The target is a BolA-like protein from Filarioidea.

Target sequence: MNVTLQKKLEMALKPTHLSVEDFSDGCGLKFRLVIVSDSFDNKTTLASHRLVYDVLKEEMQAIHALEIKTYTPEKWNAIDESEKTKTVY

Starting antibody Fv, numbered sequentially along each of VH and VL: VH: EVQLLESGGGLVQPGGSLRLSCAASGFTISNLNSNWVRQAPGKGLEWVSSIFAFTGSTYYADSVKGRFTISRDNSKNTLYLQMNSLRAEDTAVYYCAGYIPNTREEVWGQGTTVTVSS VL: DIQMTQSPSSLSASVGDRVTITCRSSQRILIFLNWYQQKPGKAPKLLIFVASRLQSGVPSRFRGSGSETDFTLTISGLQPEDSATYYCQQDYITPLTFGGGTKVEIK

This is the structural model for those sequences.
Amino acid sequence: MNVTLQKKLEMALKPTHLSVEDFSDGCGLKFRLVIVSDSFDNKTTLASHRLVYDVLKEEMQAIHALEIKTYTPEKWNAIDESEKTKTVY
Amino acid sequence: EVQLLESGGGLVQPGGSLRLSCAASGFTISNLNSNWVRQAPGKGLEWVSSIFAFTGSTYYADSVKGRFTISRDNSKNTLYLQMNSLRAEDTAVYYCAGYIPNTREEVWGQGTTVTVSS
Amino acid sequence: DIQMTQSPSSLSASVGDRVTITCRSSQRILIFLNWYQQKPGKAPKLLIFVASRLQSGVPSRFRGSGSETDFTLTISGLQPEDSATYYCQQDYITPLTFGGGTKVEIK
Repeated sequence: MNVTLQKKLEMALKPTHLSVEDFSDGCGLKFRLVIVSDSFDNKTTLASHRLVYDVLKEEMQAIHALEIKTYTPEKWNAIDESEKTKTVY
Repeated sequence: EVQLLESGGGLVQPGGSLRLSCAASGFTISNLNSNWVRQAPGKGLEWVSSIFAFTGSTYYADSVKGRFTISRDNSKNTLYLQMNSLRAEDTAVYYCAGYIPNTREEVWGQGTTVTVSS
Repeated sequence: DIQMTQSPSSLSASVGDRVTITCRSSQRILIFLNWYQQKPGKAPKLLIFVASRLQSGVPSRFRGSGSETDFTLTISGLQPEDSATYYCQQDYITPLTFGGGTKVEIK
């Protein structure tokens, strides 16, 4: 699943940074995503998350929890390195 | 200042082999989502192959799968397309193109011509 | 594979005209459609990505719209330098596929 998510997000969103963290437990598959992409430019956080859900529509049927943080490259480059570490779980 | 330059095109017989090179300058090839795109004489554009920066994953058009191999040599800052078992329908101008993830800028070379003929 | 059907295959228009080129995909591609301009003897140039985002340095007379399966490139106020062949291209799923092209000529 992790490799599948990574490939699908990479192909569609062409991210400048992509982090896929698996924190699955006995309740099911759980992932944390950090995605930096120009595809999010001029989008609200909600619209950006909807785009990610649409890209992963098939995979979402098997995922119990998905935590998403989306950035434009400009916003990502403007944040502190310590904040980047906190953003990647 | 960012440039791609193709080389290695030429005339080759059917069944032959050829390696195309795409030299990058002004940036590091390993940070580039890289593509080969071809255009047959008087025809439209056809995607051939991609290699992705982060994963190194490779993808191929069905028409070239098993015959062509995309690769890169980071020490030479160069992308390659190894073309084996060439056919007449592989005759085209071959472009290398790259997407720079940090800026979403797309850079194209000027193309190198491959002619497959007896 | 996702087939990209472009229309028209060619058109002729005057400077200052509005021209519209359409592109239809055989499957949903969400917003992941690019528009390229290619002049004779030159490499393609990216104009628009993710259906509607204008690439840096591209004049604002170019506009992309659409989603899912139906997409449009509009050139408002056609200029002599816009004489070229235009291609749509989906980059949602491999194999990446191009439309057949639309040749735009200036009268």

All structures and effects described here are computed predictions, and none has been confirmed by experiment.

The VH F54L variant is predicted to bind the target better than the starting design. In CDR-H2, VH Phe54 only grazes the target's Glu10, while leucine lies loosely against Glu10, Pro15, Thr16 and Leu18. The smaller side chain may settle more easily where the target's helix gives way to a loop and strand, although such light contacts explain little. The variant becomes the baseline.

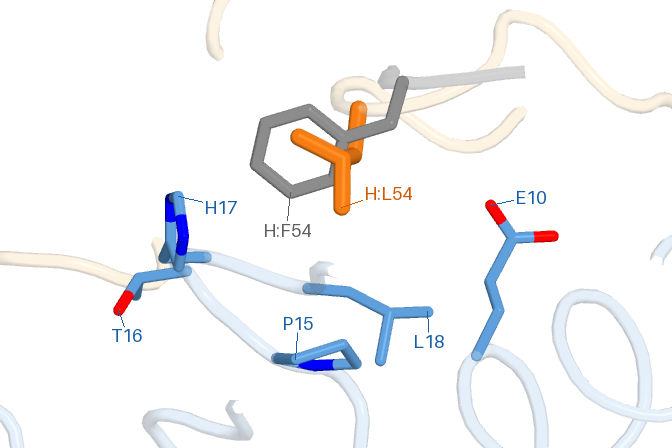
VH F54L near target Glu10, Pro15, Thr16 and Leu18, with the old side chain in gray, the new one in orange and target residues in blue. Here and below, any dashes link polar atoms that lie close in one sampled model; some don't hold up in repeat predictions, and the text doesn't count them.

The VH A53R variant, modelled in complex with the target, appears to be a stronger binder than the baseline. VH Ala53 has no stable contact, whereas arginine reaches the target backbone and hydrogen-bonds to Pro15 and Thr16. Its neighbors VH Leu54 and Thr55 gain backbone hydrogen bonds to target Glu10, and Leu54 now packs there too, while VL Val50 leaves target Ser39. The long hydrogen-bond donor probably helps anchor the whole CDR-H2 loop. This mutation joins the baseline.

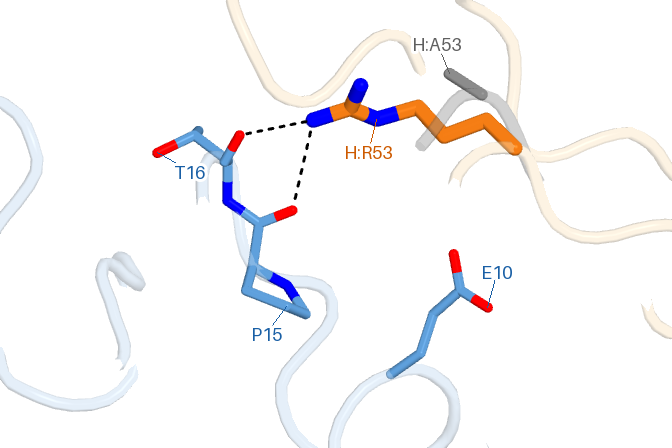
VH A53R with target Glu10, Pro15 and Thr16.

Under VL Y92F, the predicted interface becomes neither stronger nor weaker. Both rings at this CDR-L3 position rest on the target's helical residues Ala12 and Val55, which suggests that the tyrosine hydroxyl adds little. The baseline keeps tyrosine.

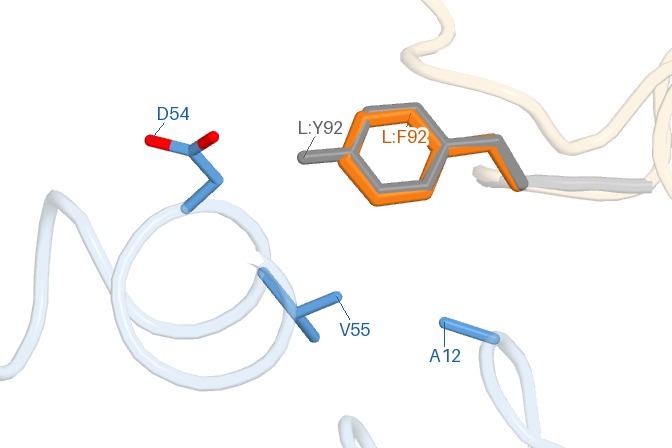
VL Y92F with target Ala12, Asp54 and Val55.

In a word, the prediction for VL F32M is neutral. In CDR-L1, VL Phe32 covers a hydrophobic patch formed by target Ala12, Leu13, Leu51 and Val55, and methionine retains only Ala12 and Leu51. Meanwhile VL Arg53 gains a salt bridge to target Glu74 and stops packing against Asp38. A flexible nonpolar side chain apparently covers enough of the patch to substitute for the ring, but the baseline is unchanged.

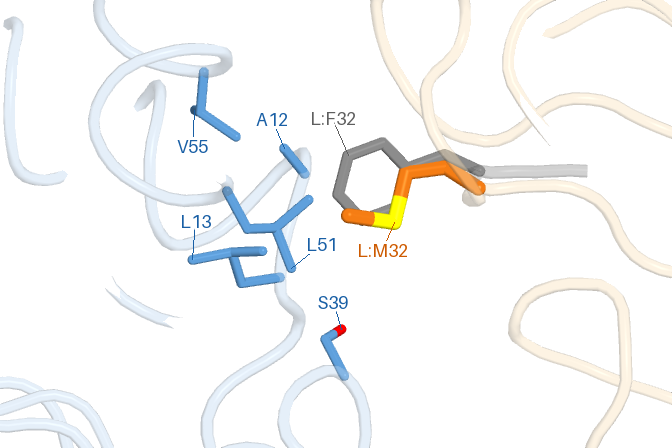
VL F32M with target Ala12, Leu13, Leu51 and Val55.

The VL R53Y variant is predicted to bind the target far worse. In CDR-L2, VL Arg53 forms salt bridges with target Asp38 and Asp41. Tyrosine instead hydrogen-bonds to the Asp41 backbone and lies against Asp41 and Asn42. Other contacts appear, including a salt bridge from VH Arg104 to Asp41, without making up the difference. The likely cost is the removal of a positive charge from beside an acidic surface, and arginine stays.

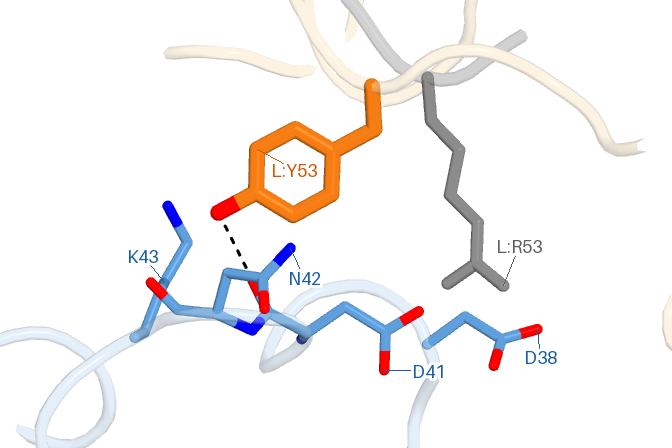
VL R53Y with target Asp38, Asp41 and Asn42.

Modelled with the target, the VL Y92W variant seems a weaker binder. Tryptophan keeps the tyrosine's contacts with target Ala12 and Val55 and adds Asp54, but VL Leu30 and Phe32 both lose their hold on Val55. The larger ring may crowd its CDR-L1 neighbors away from the hydrophobic patch. It is not carried forward.

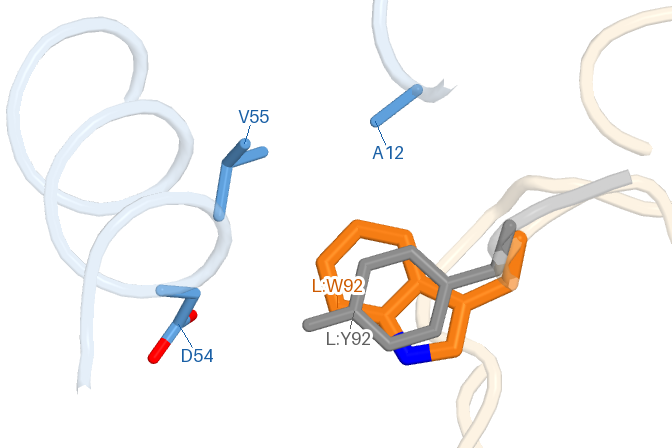
VL Y92W with target Ala12, Asp54 and Val55.

Under VH F52S, the interface is expected to become much weaker. VH Phe52, in CDR-H2, packs against Glu10 and Met11 on the target helix, and serine offers only a hydrogen bond to Glu10. VH Arg53 also loses its bond to the target's Pro15 backbone. A small polar group evidently cannot replace the nonpolar surface that the ring lays on the helix, so the baseline retains phenylalanine.

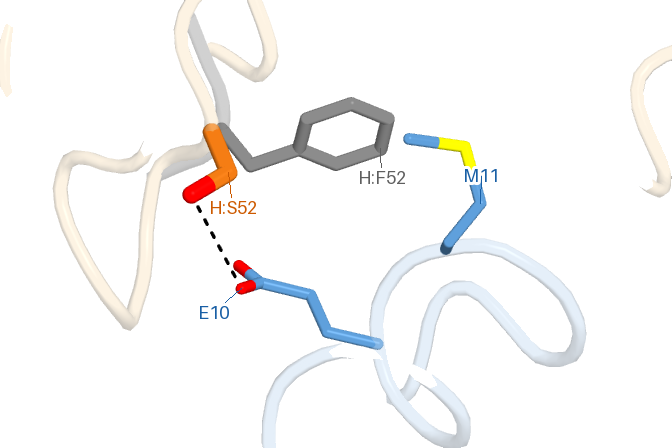
VH F52S with target Glu10 and Met11.

The computed verdict on VH T55Q is, in a word, worse. VH Thr55 sits against target Gln6, Lys7 and Glu10 and hydrogen-bonds to Glu10 through both side chain and backbone. Glutamine gains a hydrogen bond to Gln6 but gives up the packing on Gln6 and Lys7 and the side-chain bond to Glu10. The bond from VH Arg53 to target Pro15 disappears as well. A short hydroxyl-bearing residue seems better matched to this close approach, and threonine is kept.

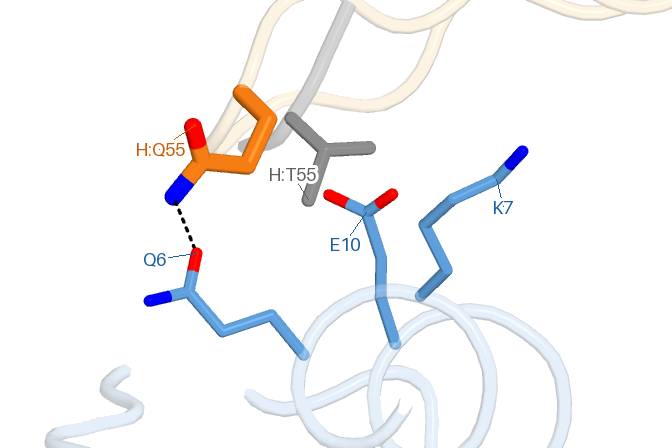
VH T55Q with target Gln6, Lys7 and Glu10.

The VL F32G variant is predicted to bind far worse than the baseline. Glycine makes no lasting contact where phenylalanine covers target Ala12, Leu13, Leu51 and Val55. The loss spreads along CDR-L1, as VL Leu30 leaves Val55 and VL Ile31 shifts from Leu51 to Ser39. Together with the methionine result, this suggests that the patch needs a substantial nonpolar side chain. The mutation is dropped.

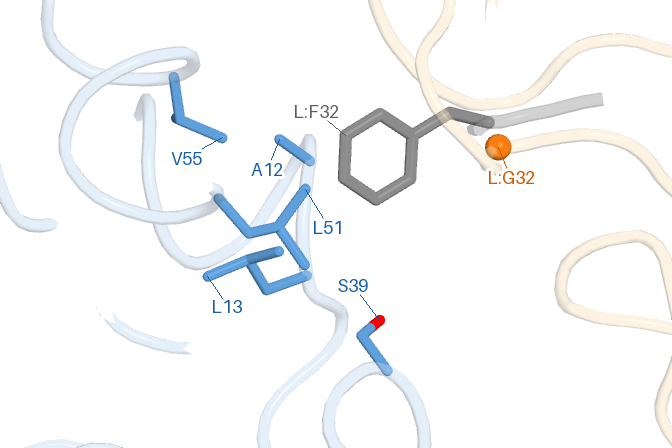
VL F32G with target Ala12, Leu13, Ser39, Leu51 and Val55.

In the model, the VL F32W variant appears to be a much weaker binder. The complex cannot be placed reliably, so tryptophan's contacts cannot be compared with those of phenylalanine on the hydrophobic patch. One plausible reading is that the space accommodates phenylalanine or methionine but is too tight for an indole. VL Phe32 remains.

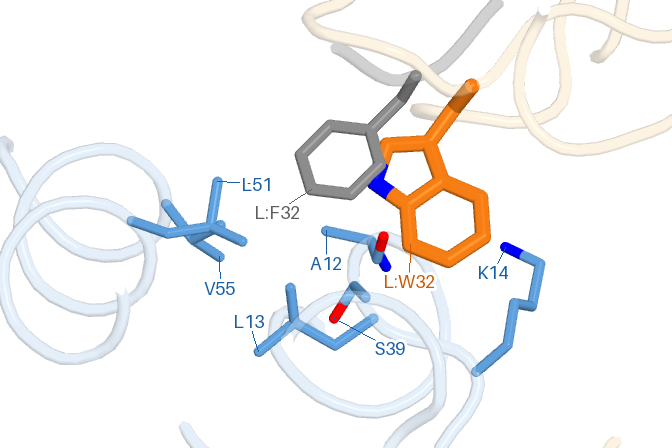
VL F32W with target Ala12, Leu13, Leu51 and Val55.

Under VH L54N, the predicted interface weakens sharply. In the baseline, VH Leu54 packs against target Glu10 and makes a backbone hydrogen bond to it, whereas asparagine merely brushes Glu10 and Pro15. The two side chains are similar in size, so leucine's nonpolar character may be what seats the loop. Given the earlier result with phenylalanine, shape probably matters too. Leucine is retained.

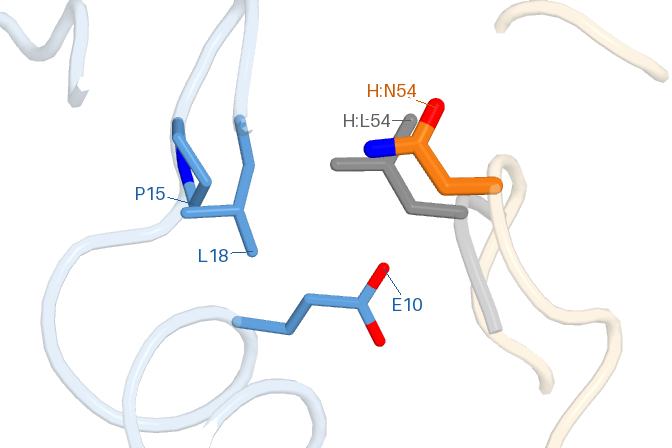
VH L54N with target Glu10, Pro15 and Leu18.

Summed up in a word, the prediction for VL L96F is better. VL Leu96, in CDR-L3, has no persistent contact with the target, but phenylalanine reaches Met11. That target residue is already flanked by VH Phe52, VH Tyr59 and VL Thr94, and the added ring probably encloses it more completely, as aromatic rings pack well against methionine. VL Val50 also regains its contact with target Ser39. The mutation is added to the baseline.

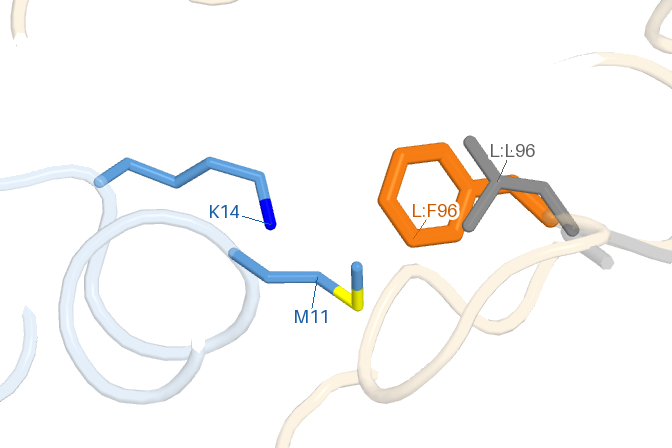
VL L96F with target Met11 and Lys14.

The VH F52Y variant is predicted to bind the target far worse than this updated baseline. Tyrosine touches the same target residues as phenylalanine, now Glu10, Met11 and Lys14, so the local contacts do not account for the drop. Farther away, VL Leu30 loses target Leu51 and VL Tyr92 loses Val55. The hydroxyl may be hard to bury here and may shift the whole Fv. The baseline is unchanged.

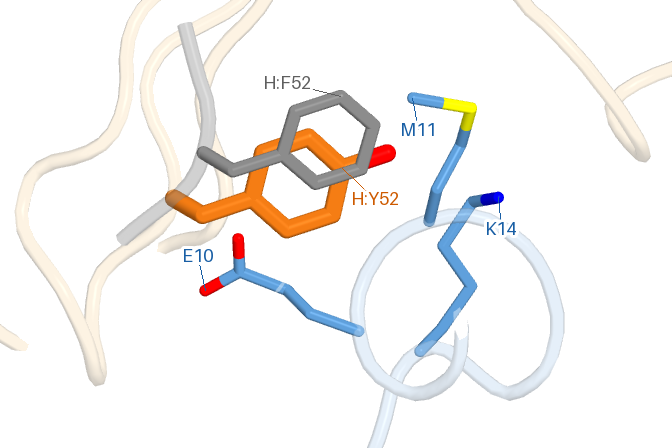
VH F52Y with target Glu10, Met11 and Lys14.

The VH F52H variant, modelled with the target, also looks like a much weaker binder. No dependable binding arrangement emerges, so histidine's contacts are unknown. Serine, tyrosine and histidine all bring a polar group to this position and all fare poorly, which points to a need for a wholly nonpolar side chain against target Met11. Phenylalanine stays.

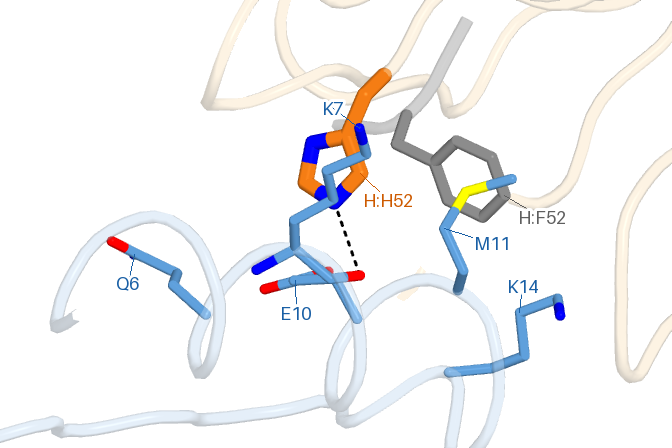
VH F52H with target Glu10, Met11 and Lys14.

Under VH N33E, the interface is expected to become weaker. In CDR-H1, VH Asn33 lightly touches target Lys14. Glutamate forms no salt bridge with that lysine and instead lies against target Glu10, bringing like charges together. VH Arg53 gains a backbone hydrogen bond to Glu10, but VH Thr55 no longer packs on it and VL Val50 leaves Ser39. Repulsion is the likely cause, and asparagine is kept.

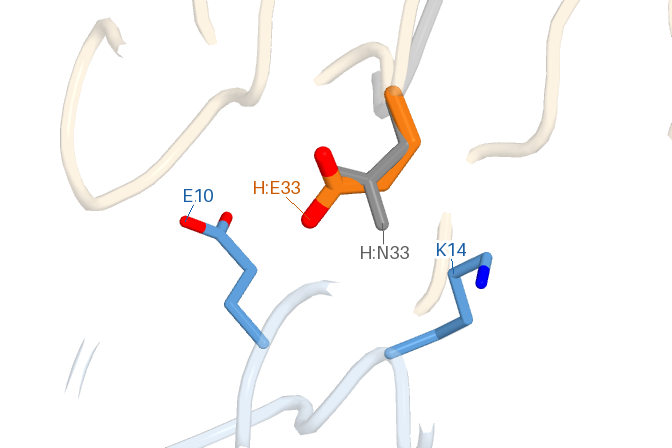
VH N33E with target Glu10 and Lys14.

For VL Y92W, now on the baseline containing VL Phe96, the one-word prediction is worse. Tyrosine contacts target Ala12 and Val55, while tryptophan here keeps only Ala12. In both backgrounds the larger ring costs some packing on Val55, either its own or its neighbors', consistent with limited room at the edge of the patch. The baseline keeps tyrosine.

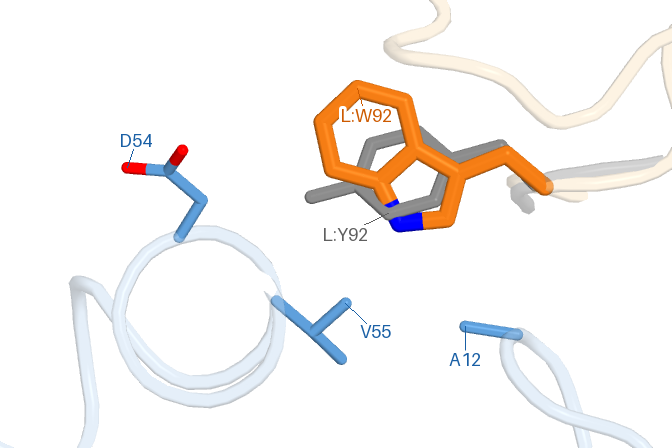
VL Y92W with target Ala12, Asp54 and Val55.

The VL R28T variant is predicted to bind about as well as the baseline. VL Arg28, in CDR-L1, lies near the like-charged target Lys57, and threonine makes no consistent contact. Removing the charge brings no clear benefit, perhaps because these flexible side chains can already avoid each other. The mutation is not adopted.

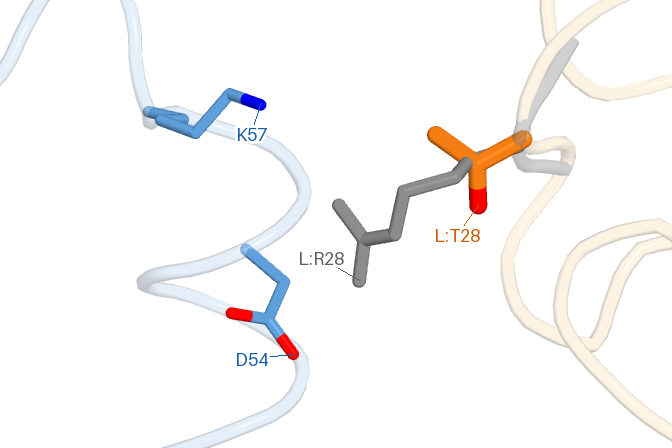
VL R28T with target Asp54 and Lys57.

When modelled in the complex, the VH R104N variant seems a far weaker binder. In CDR-H3, VH Arg104 packs against target Asp38 and forms salt bridges with Asp38, Asp41 and Glu74. With asparagine, the position of the Fv on the target is uncertain. A short neutral side chain presumably lacks both the reach and the charge to engage this acidic cluster, and arginine is retained.

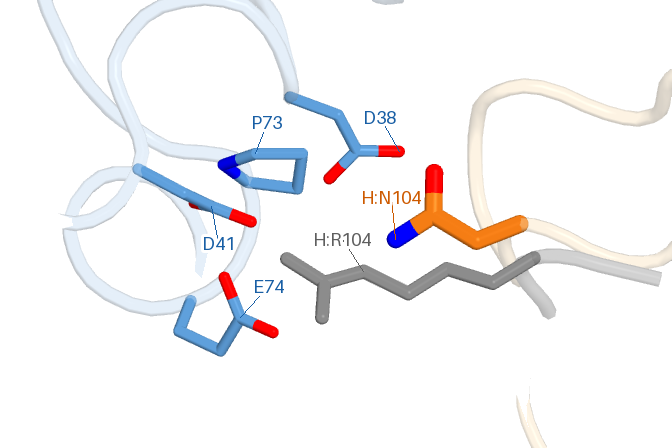
VH R104N, overlaid on the baseline pose, with target Asp38, Asp41 and Glu74.

The best design overall carries VH F54L, VH A53R and VL L96F. It is predicted to bind far better than the starting Fv, and its interface is modelled with confidence.

Final sequence: VH: EVQLLESGGGLVQPGGSLRLSCAASGFTISNLNSNWVRQAPGKGLEWVSSIFRLTGSTYYADSVKGRFTISRDNSKNTLYLQMNSLRAEDTAVYYCAGYIPNTREEVWGQGTTVTVSS VL: DIQMTQSPSSLSASVGDRVTITCRSSQRILIFLNWYQQKPGKAPKLLIFVASRLQSGVPSRFRGSGSETDFTLTISGLQPEDSATYYCQQDYITPFTFGGGTKVEIK

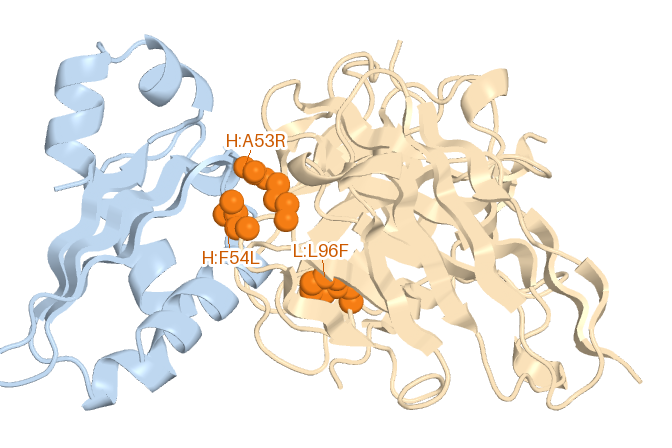
The final complex, with the target in pale blue, the Fv in pale orange and the side chains that differ from the start as orange spheres.

Around the target's Glu10 and Met11, the predictions favor phenylalanine at VH 52 and VL 96, leucine at VH 54 and threonine at VH 55, with arginine at VH 53 reaching the backbone at Thr16. On the hydrophobic patch of Ala12, Leu13, Leu51 and Val55, they favor phenylalanine or methionine at VL 32 and tyrosine or phenylalanine at VL 92. The acidic cluster of Asp38, Asp41 and Glu74 is best met by arginine at both VH 104 and VL 53. The salt bridge from VL Asp91 to target Lys14 is present in both the starting and final designs but is untested, and the charge at VL 28 seems to matter little.

The predictions disfavor polar groups at VH 52 and 54, a longer side chain at VH 55, a negative charge at VH 33, glycine at VL 32, tryptophan at VL 32 or 92, and the loss of either arginine facing the acidic cluster.